Designing a three-helix binder for RsbW from Sagittula

How does the starting design sit on its target? The target is the serine/threonine-protein kinase RsbW from Sagittula, and the binder is a small protein of three helices. All structures and all effects on binding described here are computed, not measured.

Target sequence: MKAQCLDGDRLSIRTSLRSTPDAVSETLREVRVRLNDMPPLDCLDSTWEVIVAEVLNNIVEHAYDDSHTGEIDLTLLFGPTTMNAEFIDYGRAMPNGTLPCPRDADLDVPRADLPEGGFGWMLIHTLASHVEYRHDGGSNRLALELRLDTKS

Starting design: SATFKNMDELRAYVNAAIRFFMANFDEYGLKGLYRLFRRTLRDARRSLPDITGRELLNEFAEALKQ

The predicted pose of the binder on its target:
């Protein structure tokens, strides 16, 4: 993991991780430790961890087969009020080359079969100020911007 | 099962539940957050029958920022 402090109030993180649940957990823990050691970023709300975990777990579940492991290239840019994230993988594209866009009505049905990914994507679209996805040249790129508040 | 007289009681419950969830995020993950969401929506509709899933999701998103 390459981490760089910029201008005393920004943190750039670049890392590659295996597409496995354990690698996701380890990566999130390392990011959390670095943020906690860097005022004023230690006061940022924890929504970045939920959103980054959701995207990484989605890639783990869908981009590569159980018998084939792949890499995820992760870039996180933390500032005083925002996080920008970029996720690059080399697995299967999203269906139809587009991000899931669940409807609000899907939250209102009393059923166990609403996919967890649907709830996760609803949360991502609710919290992120910008989300984009593109598949080309044998790679997938997902980029997002998240506004972060100070913890209360 | 919980009951809520108004939106202020629901919001207070959600804030406390999300605070507990985030303190234990490694254990519960997004599966746990989704289960909490579904249970909370079901319980809230007993006394706040007009609440929508979107409204509760917005309360969850706000609580996560605290």
């Amino acid at each position: 993991m390459k981490a760089q402090c910029l201008d005393g109030d920004r943190l750039s993180i670049r890392t590659s991780l295996r597409s496995t649940p354990d690698a996701v957990s380890e990566t999130l823990r390392e990011v959390r430790v670095r943020l906690n050691d860097m005022p004023p970023l230690d006061c940022l709300d924890s929504t970045w961890e939920v959103i980054v975990a959701e995207v990484l777990n989605n890639i783990v579940e869908h981009a590569y087969d159980d018998s084939h492991t792949g890499e995820i290239d992760l870039t996180l840019l933390f500032g005083p009020t925002t996080m920008n994230a970029e996720f690059i993988d080399y697995g299967r594209a999203m269906p139809n080359g587009t991000l899931p866009c669940p409807r609000d009505a899907d939250l209102d049905v009393p059923r166990a079969d609403l996919p967890e990914g649907g709830f996760g994507w609803m949360l991502i679209h609710t919290l992120a100020s910008h989300v984009e996805y593109r598949h080309d040249g044998g790679s997938n790129r997902l980029a997002l911007e998240l506004r972060l508040d100070t913890k209360s | 099962s919980a009951t809520f007289k108004n939106m202020d009681e629901l919001r207070a419950y959600v804030n406390a539940a999300i605070r507990f969830f985030m303190a234990n995020f490694d254990e519960y993950g997004l599966k746990g957050l989704y289960r909490l969401f579904r249970r909370t929506l079901r319980d809230a509709r007993r006394s706040l029958p007009d609440i929508t899933g979107r409204e509760l999701l917005n309360e969850f998103a706000e609580a996560l920022k605290q």

In the starting model, helix 1 of the binder rests Met22 and Phe25 against the target's Val50, with Phe25 also reaching Glu49 and Ala53. Asp26 forms a salt bridge with the target's Arg32 but lies close to the like-charged Glu49. Helix 2 supplies Leu33, Tyr34 and Phe37, which gather around the target's Phe119, while Leu30 touches Glu54 and Arg45 pairs with Asp108. On helix 3, Leu57 sits among Leu107, Phe119 and Met122, and Arg54 forms a salt bridge with Asp104 and a hydrogen bond to Thr126. The backbone of Gly53 hydrogen-bonds to Asp108. Further along, Ala61 meets Leu127, Leu64 meets Leu123, and Lys65 pairs with Asp149. In each design below, "the template" means the best design so far, beginning with this one.

1. What does the change Phe21Leu, on helix 1 of the binder, do to the starting design?
Result: a predicted gain, so Leu21 is carried into the template. Neither the old phenylalanine nor the new leucine has a steady contact with the target, so any effect is indirect. Elsewhere, the binder's Met22 now reaches the target's Ser46, Tyr34 reaches Pro115 and Leu64 reaches Val50. In exchange, Phe25 loses Val50, Ala61 loses its firm contact with Leu127, and Lys65 loses a hydrogen bond to the backbone of Arg147. Perhaps the smaller side chain lets the helices settle slightly differently, but the contacts do not prove it.

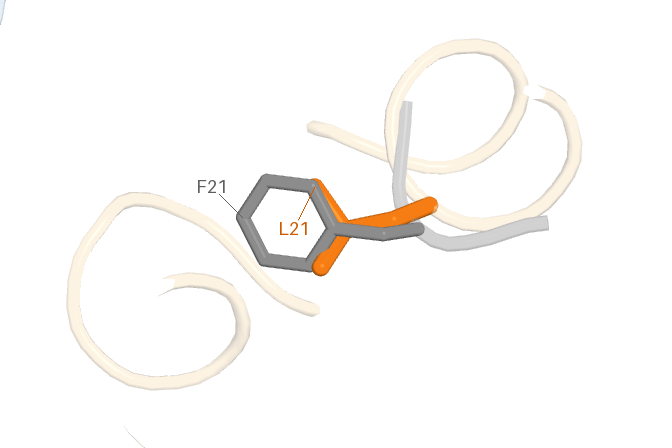
Close-up of Phe21Leu, with the old side chain in gray and the new one in orange; no target residue is close enough to be drawn in blue. Dashes in these pictures mark polar contacts in a single prediction; a bond that most other predictions lack is treated as absent in the text.

2. What happens when Asn15Asp puts a negative charge on helix 1?
Result: the change is predicted to be tolerated, with no real difference from the template, which stays as it is. Asn15 has no steady contact with the target, and neither does Asp15. No other contact is recorded as changing. The likely reason is simply that the new charge has no close partner or opponent on the target.

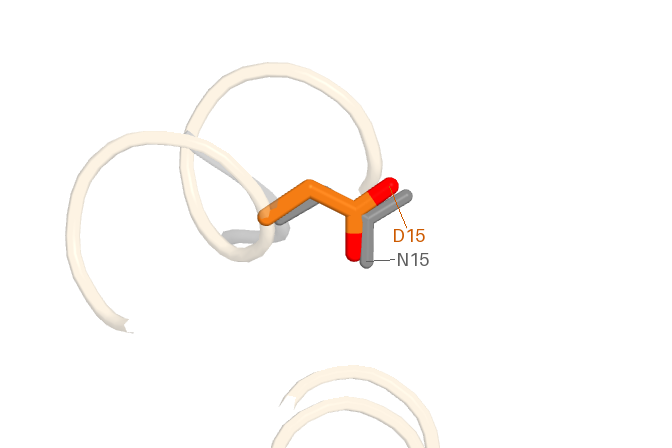
Close-up of Asn15Asp; no target residue is close enough to be drawn.

3. How does the template respond to Arg45Trp, which swaps a positive side chain on helix 2 for a large aromatic one?
Result: a predicted loss, and Arg45 is kept. In the template, Arg45 lies against the target's Asp108 and forms a salt bridge with it. Trp45 turns to Arg111 and Ala112 instead. Nearby, the backbone of Gly53 gives up its bond to Asp108 for one with the backbone of Leu107, and Phe37 trades Leu107 for Leu114. Tyr34 gains a hydrogen bond to the backbone of Glu116 but leaves Pro115. The probable cost is the lost charge pairing, since tryptophan is uncharged and cannot replace it.

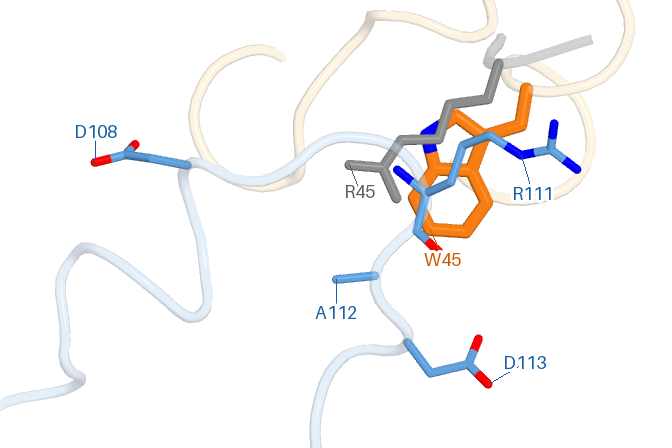
Close-up of Arg45Trp with the target's Asp108, Arg111, Ala112 and Asp113.

4. What does Lys5Arg do, in the loop near the start of the binder?
Result: predicted binding is about level with the template, which does not change. Neither Lys5 nor Arg5 has a steady contact with the target, and both carry a positive charge, so little difference would be expected. Some contacts do shift elsewhere: the binder's Lys31 forms a salt bridge with the target's Glu116, while Arg38 and Arg42 come close to the like-charged Arg111. These cannot be traced to position 5 with any certainty.

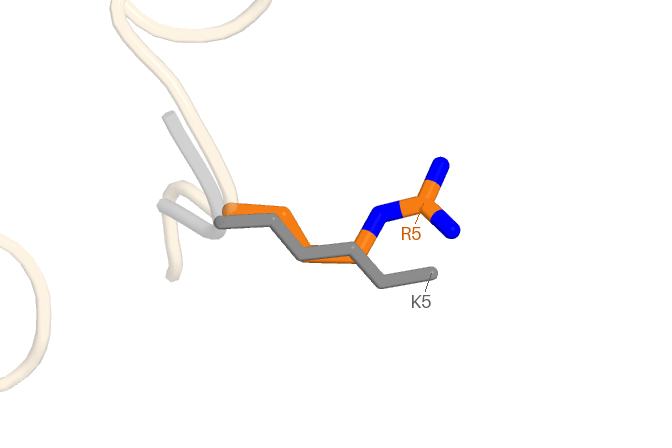
Close-up of Lys5Arg; no target residue is close enough to be drawn.

5. What follows when Gly53Asn gives the start of helix 3 a polar side chain?
Result: this change is predicted to be tolerated, neither helping nor hurting noticeably, and the template keeps Gly53. The glycine's backbone bond to the target's Asp108 disappears. Asn53 instead rests against Leu107 and Leu114, and its side chain hydrogen-bonds to the backbone of Ala112. Around it, Tyr34 gains a bond to the backbone of Glu116, but Phe37 loses Leu107, Arg45 loses its salt bridge with Asp108, and Arg54 no longer lies against Asp104. The new contacts may roughly offset those losses.

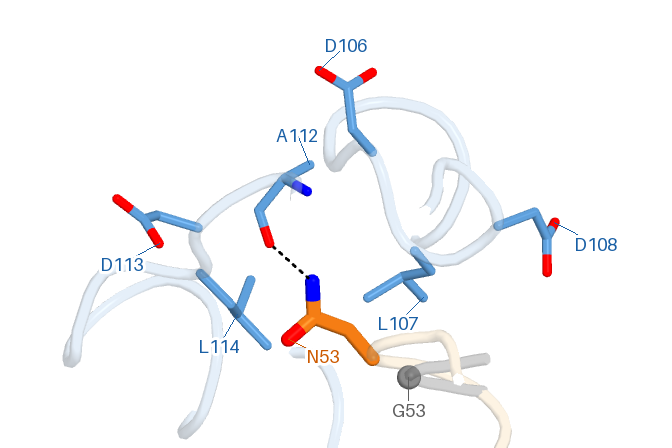
Close-up of Gly53Asn with the target's Asp106, Leu107, Asp108, Ala112, Asp113 and Leu114.

6. What becomes of the template when Arg54Thr and Leu64Glu are made together on helix 3?
Result: the pair is predicted to be severely damaging, and neither change is kept. In the template, Arg54 forms a salt bridge with the target's Asp104 and a hydrogen bond to Thr126, while Leu64 rests on Val50. With both changes in place, the prediction no longer settles on a clear placement for the binder, so there are no new contacts to compare. Losing a positive charge beside an acid and placing a charge on a greasy spot are both plausible causes, but this design cannot separate them.

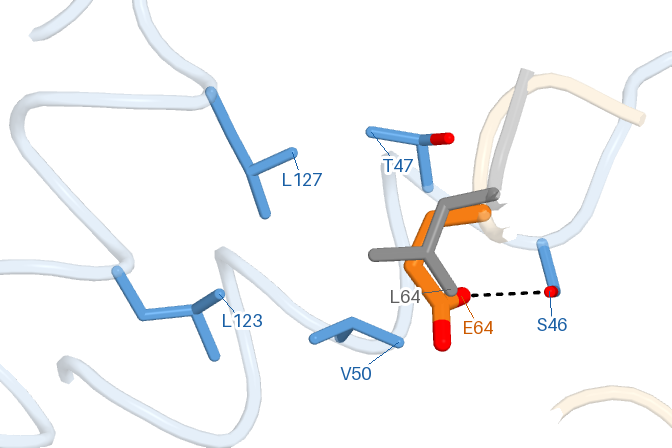
Close-up of Leu64Glu with the target's Ser46, Thr47, Val50, Leu123 and Leu127.

7. What do Arg19Asp on helix 1 and Ala61Val on helix 3 do as a pair?
Result: a predicted gain, and both changes join the template. Position 19 has no steady target contact before or after. At position 61, alanine only grazes the target's Thr126 and Leu127, whereas valine sits firmly against both. Nearby, the binder's Glu62 gains a hydrogen bond to Ser152, and Lys65 gains contact with Thr150, including a hydrogen bond. Asp26 also moves out of its uneasy closeness to Glu49. Valine's larger nonpolar surface probably helps, though the share belonging to Asp19 is unknown.

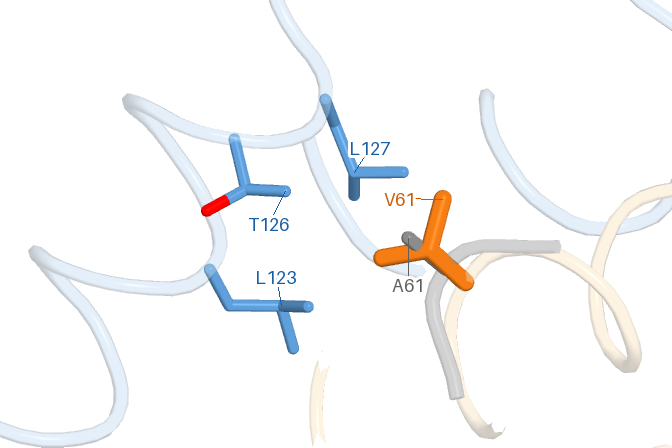
Close-up of Ala61Val with the target's Leu123, Thr126 and Leu127.

8. What does Leu41Arg bring to helix 2?
Result: no clear predicted change, so the template keeps Leu41. The leucine makes only a faint contact with the target's Leu107. The arginine side chain hydrogen-bonds to the backbone of Leu107 and Val109, and the binder's Phe37 also reaches Leu114. On paper this looks like a richer interface, yet the predicted outcome does not improve. The contacts do not say why.

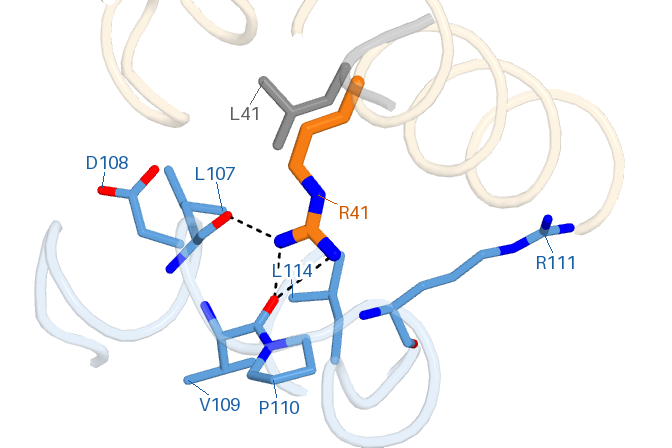
Close-up of Leu41Arg with the target's Leu107, Asp108, Val109, Pro110, Arg111 and Leu114.

9. How does the template fare with Phe25Ile on helix 1 and Leu64Phe on helix 3?
Result: together they are predicted to be tolerated, leaving binding about where it was, and the template is unchanged. Ile25 keeps the contact with the target's Glu49 but loses Ala53. Phe64 still touches Val50, adds Leu123, and keeps its backbone bond with the backbone of Ser46. Elsewhere, Leu30 gains Val50 and loses Asn57, while Met22 leaves Ser46 and Tyr34 leaves Pro115. Both new side chains are nonpolar like the old ones, which may be why the pair costs little; the separate effects are not known.

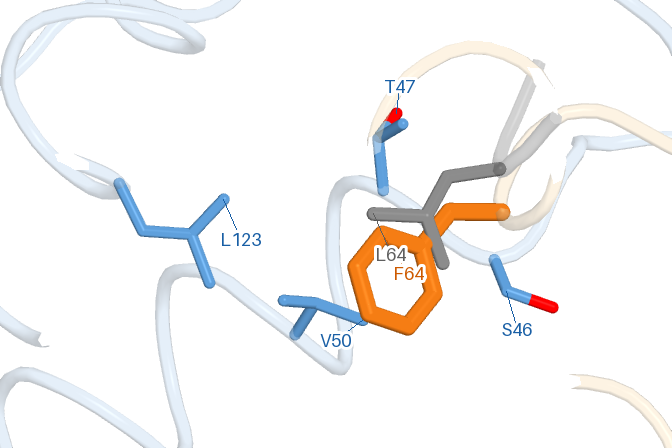
Close-up of Leu64Phe with the target's Ser46, Thr47, Val50 and Leu123.

10. What does Phe25Tyr do, adding a single hydroxyl group to the ring on helix 1?
Result: a large predicted loss, and the template keeps Phe25. Tyr25 still rests on the target's Glu49 and Ala53, just as phenylalanine does. The visible losses lie at the far end of helix 3, where Glu62 gives up its hydrogen bond to Ser152 and Lys65 its contacts with Thr150. The backbone of Gln66 gains a bond with the backbone of Ser152. The added polar group may fit poorly here, but the local contacts do not account for so large a drop.

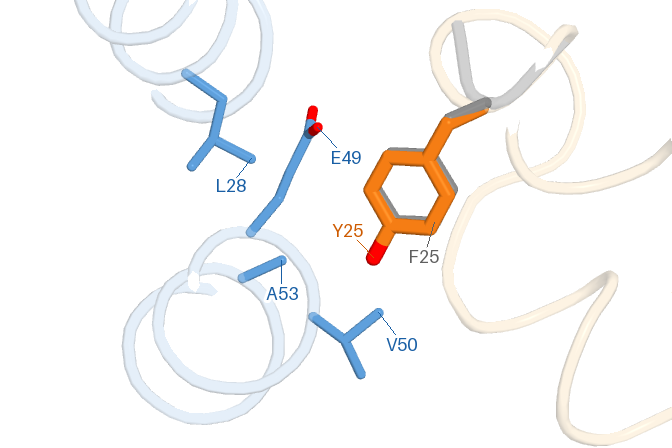
Close-up of Phe25Tyr with the target's Leu28, Glu49, Val50 and Ala53.

11. What happens with Arg45Met on helix 2 and Thr52Phe in the loop before helix 3?
Result: the combination is predicted to be highly damaging, and the template stays. Arg45 loses its salt bridge with the target's Asp108, and Met45 lies against Arg111 instead. Thr52 makes only slight contact with Asp108, while Phe52 spreads over Asp108, Val109 and Pro110. The whole binder shifts on the target. Phe37 loses Leu107, the backbone of Gly53 loses its bond to Asp108, and Arg54 no longer lies against Asp104. Loss of the charge pairing is a likely contributor, but the bulky Phe52 cannot be ruled out.

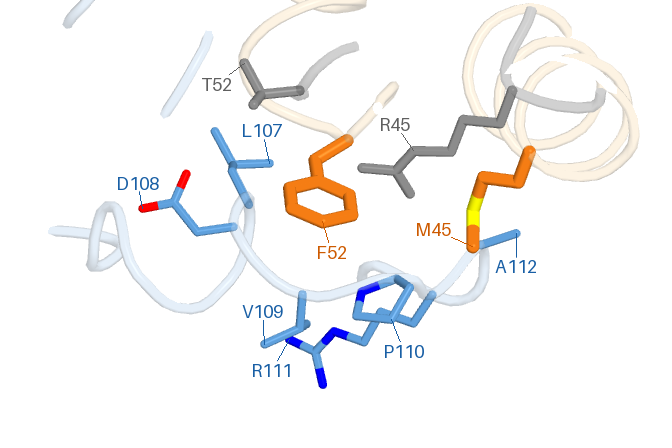
Close-up of Thr52Phe and Arg45Met with the target's Leu107, Asp108, Val109, Pro110, Arg111 and Ala112.

12. What do two larger aromatic side chains do, with Leu30Phe on helix 2 and Leu57Tyr on helix 3?
Result: a predicted loss for the pair, so both leucines remain. Leu30 touches the target's Ala53, Glu54 and Asn57; Phe30 keeps Glu54 and spreads to Val50, Phe119, Gly120 and Leu123. Tyr57 keeps all of leucine's contacts, adds Thr126, and its side chain hydrogen-bonds to Thr126 and to the backbone of Met122 and Leu123. Yet Arg54 loses its contact with Asp104 and its bond to Thr126, and Val61 loses Leu127. The added bulk may crowd out these neighbors, though which change is responsible is unclear.

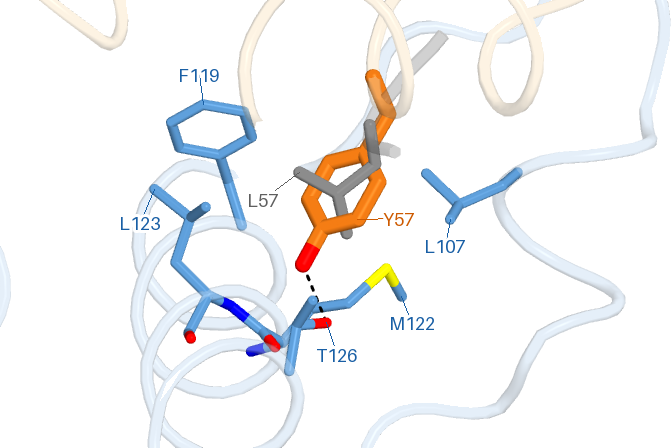
Close-up of Leu57Tyr with the target's Leu107, Phe119, Met122, Leu123 and Thr126.

13. What is the effect of Lys31Arg and Arg38Leu, both on helix 2?
Result: the two are predicted to be tolerated, with no meaningful shift from the template, which is retained. Arg31 keeps lysine's salt bridge with the target's Glu116 and lies more closely against it, and the backbone at position 31 also bonds to Glu116. Arg38 has only a passing contact with Ala112, while Leu38 rests on Arg111. Keeping the positive charge at position 31 plausibly helps explain the steady result.

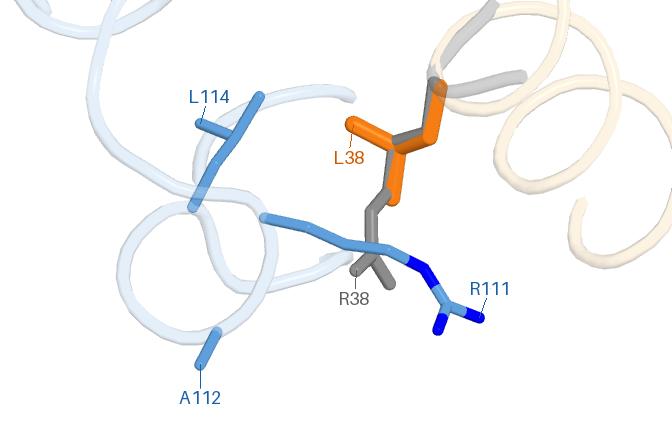
Close-up of Arg38Leu with the target's Arg111, Ala112 and Leu114.

14. And if position 38 changes alone, through Arg38Ile?
Result: predicted binding again stays level with the template, and Arg38 is kept. The arginine's light contact with the target's Ala112 gives way to isoleucine resting on Arg111. Since the original side chain contributes so little contact, replacing it probably removes little of value.

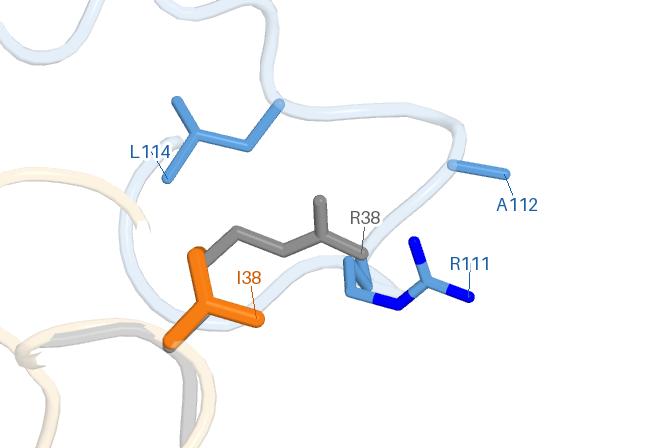
Close-up of Arg38Ile with the target's Arg111, Ala112 and Leu114.

15. How does the template respond to Phe25Lys on helix 1 with Glu62Gln on helix 3?
Result: this pair is predicted to be damaging, and neither change is carried on. Lys25 forms a salt bridge with the target's Glu49, but it also lies close to the like-charged Arg32 and loses Ala53. Gln62 has no steady contact, so the hydrogen bond from Glu62 to Ser152 is gone, as is the one from Lys65 to Thr150. Leu30 moves from Glu54 and Asn57 toward Glu49 and Val50, and Tyr34 gains Leu114. Crowding Arg32 with another positive charge may be part of the cost, but the two changes cannot be told apart.

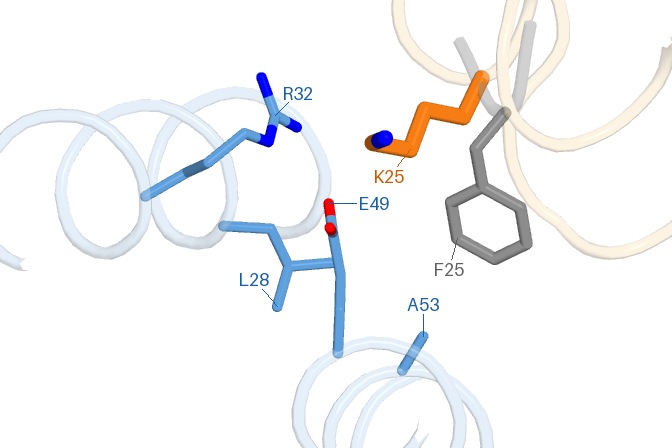
Close-up of Phe25Lys with the target's Leu28, Arg32, Glu49 and Ala53.

16. What do Leu30Pro on helix 2 and Asn58Arg on helix 3 do together?
Result: little net change is predicted, and the template stands. Pro30 touches the same target residues as Leu30: Ala53, Glu54 and Asn57. Asn58 only brushes Thr126, and Arg58 has no steady contact. Phe25 gains Val50 and Lys31 gains a salt bridge with the target's Glu61, while Glu62 loses Ser152 and Lys65 loses Thr150. Proline is also nonpolar, which may be why the contacts at position 30 survive.

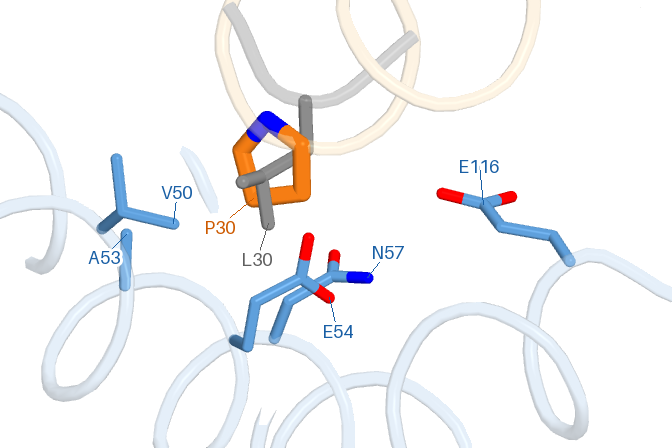
Close-up of Leu30Pro with the target's Val50, Ala53, Glu54, Asn57 and Glu116.

17. What follows from Arg38Tyr on helix 2 and Gly53Ile at the start of helix 3?
Result: a predicted loss, leaving the template as before. Tyr38 touches the target's Ala112 and Leu114 only lightly. Ile53 rests on Leu107, Leu114 and Met122, and its backbone bonds with the backbone of Leu107 rather than to Asp108. Arg45 swaps its salt bridge with Asp108 for contacts with Pro110 and Arg111, Phe37 loses Leu107, and Arg54 leaves Asp104. Asn53 brings similar losses at less cost; one possible difference is that isoleucine's side chain cannot form the hydrogen bond that asparagine makes. Tyr38 may also play a part.

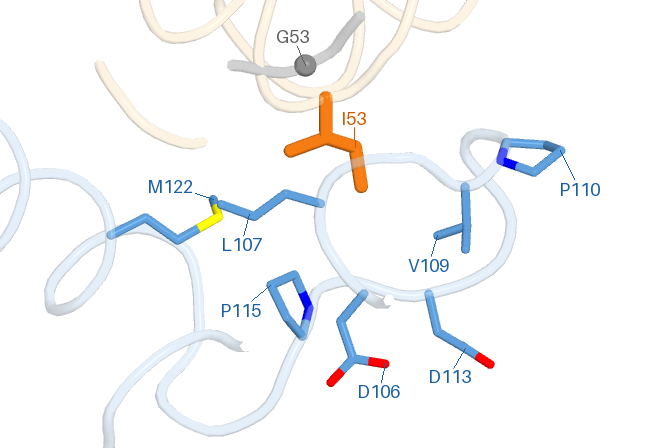
Close-up of Gly53Ile with the target's Asp106, Leu107, Val109, Pro110, Asp113, Pro115 and Met122.

18. What does Lys65Glu do, reversing a charge near the end of helix 3?
Result: the reversal is predicted to be damaging, and Lys65 stays in the template. Lysine lies against the target's Asp45 and Thr150 and hydrogen-bonds to Thr150. Glu65 makes only weak contact with Asp45, Thr47 and Thr150. Glu62 also loses its bond to Ser152, although the backbone of Gln66 gains one with the backbone of that residue. A negative side chain near the acidic Asp45 is the likely problem.

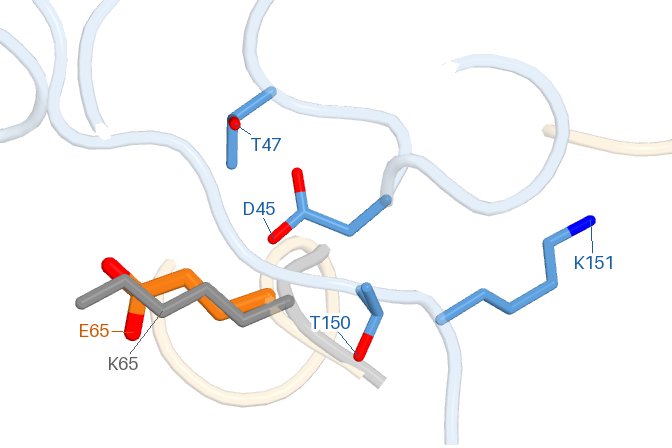
Close-up of Lys65Glu with the target's Asp45, Thr47, Thr150 and Lys151.

19. What if the negative side chain is shorter, as in Lys65Asp?
Result: a large predicted loss, and the template keeps its lysine. Asp65 sits near both Asp45 and Asp149 of the target, and the hydrogen bond to Thr150 is gone. Glu62 loses Ser152, and the backbone bond between the binder's Leu64 and the target's Ser46 is lost as well. Repulsion between like charges is the simplest explanation.

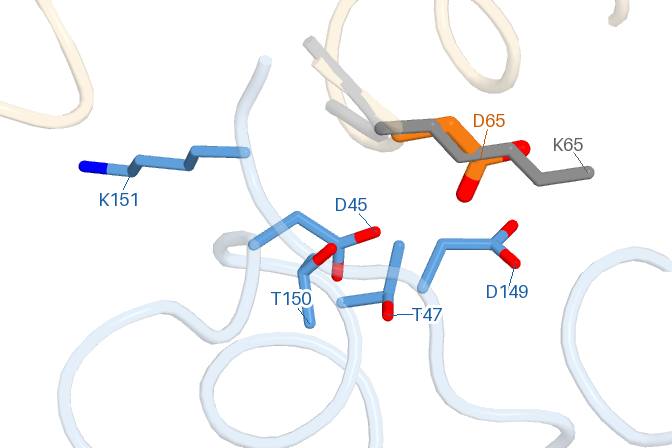
Close-up of Lys65Asp with the target's Asp45, Thr47, Asp149, Thr150 and Lys151.

Which design comes out best overall? It is the template carrying Phe21Leu, Arg19Asp and Ala61Val, with a large predicted gain over the starting design.

Final design: SATFKNMDELRAYVNAAIDFLMANFDEYGLKGLYRLFRRTLRDARRSLPDITGRELLNEFVEALKQ

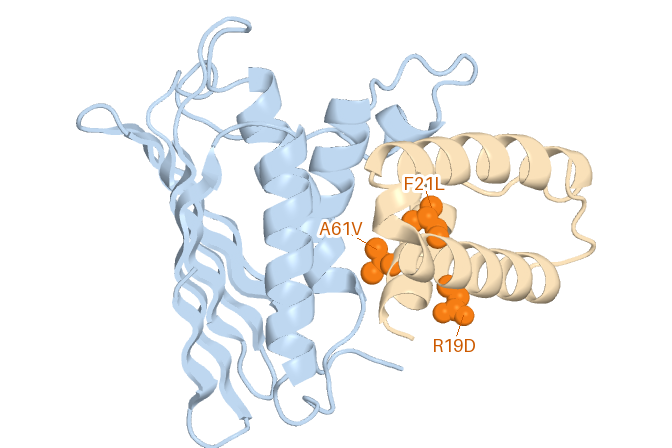
The whole final complex, with the target in pale blue, the binder in pale orange, and the side chains that differ from the start as orange spheres.

What does this target want from a binder? The predictions favor a nonpolar core edged with well-placed charges. At the center, Leu33, Tyr34, Phe37 and Leu57 of the binder surround the target's Phe119, with Leu107 and Met122 close by. Leu57 changes only alongside Leu30, in a losing pair, so enlarging both together is best avoided. The other three are never varied, so their importance is inferred from contacts alone.

Position 25 favors a nonpolar side chain: phenylalanine is best supported, tyrosine alone is strongly disfavored, and lysine loses in a pair. Isoleucine is tolerated alongside Phe64. Position 64 also appears to suit nonpolar groups, though both of its changes come in pairs. Valine at position 61 belongs to a winning pair, and Leu21 helps on its own without touching the target.

Around the edge, the target's acids call for positive partners. Arg45 faces Asp108, and its loss to tryptophan alone is unfavorable. Arg54 faces Asp104 and is worth keeping, although it is tested only together with Leu64. Lys65 sits near Asp45 and Thr150, and both acidic replacements are predicted to hurt, aspartate most. At position 53, glycine or asparagine is preferable to isoleucine, with the caution that isoleucine arrives with Tyr38.

Positions 5, 15 and 41 accept the single changes tried, and position 38 accepts isoleucine, so they offer room for other design needs. The main things to avoid are negative charge near Asp45 and Asp149, loss of the positive charge facing Asp108, and polar additions at position 25. New contacts alone are no guarantee: several designs gain them without any predicted benefit.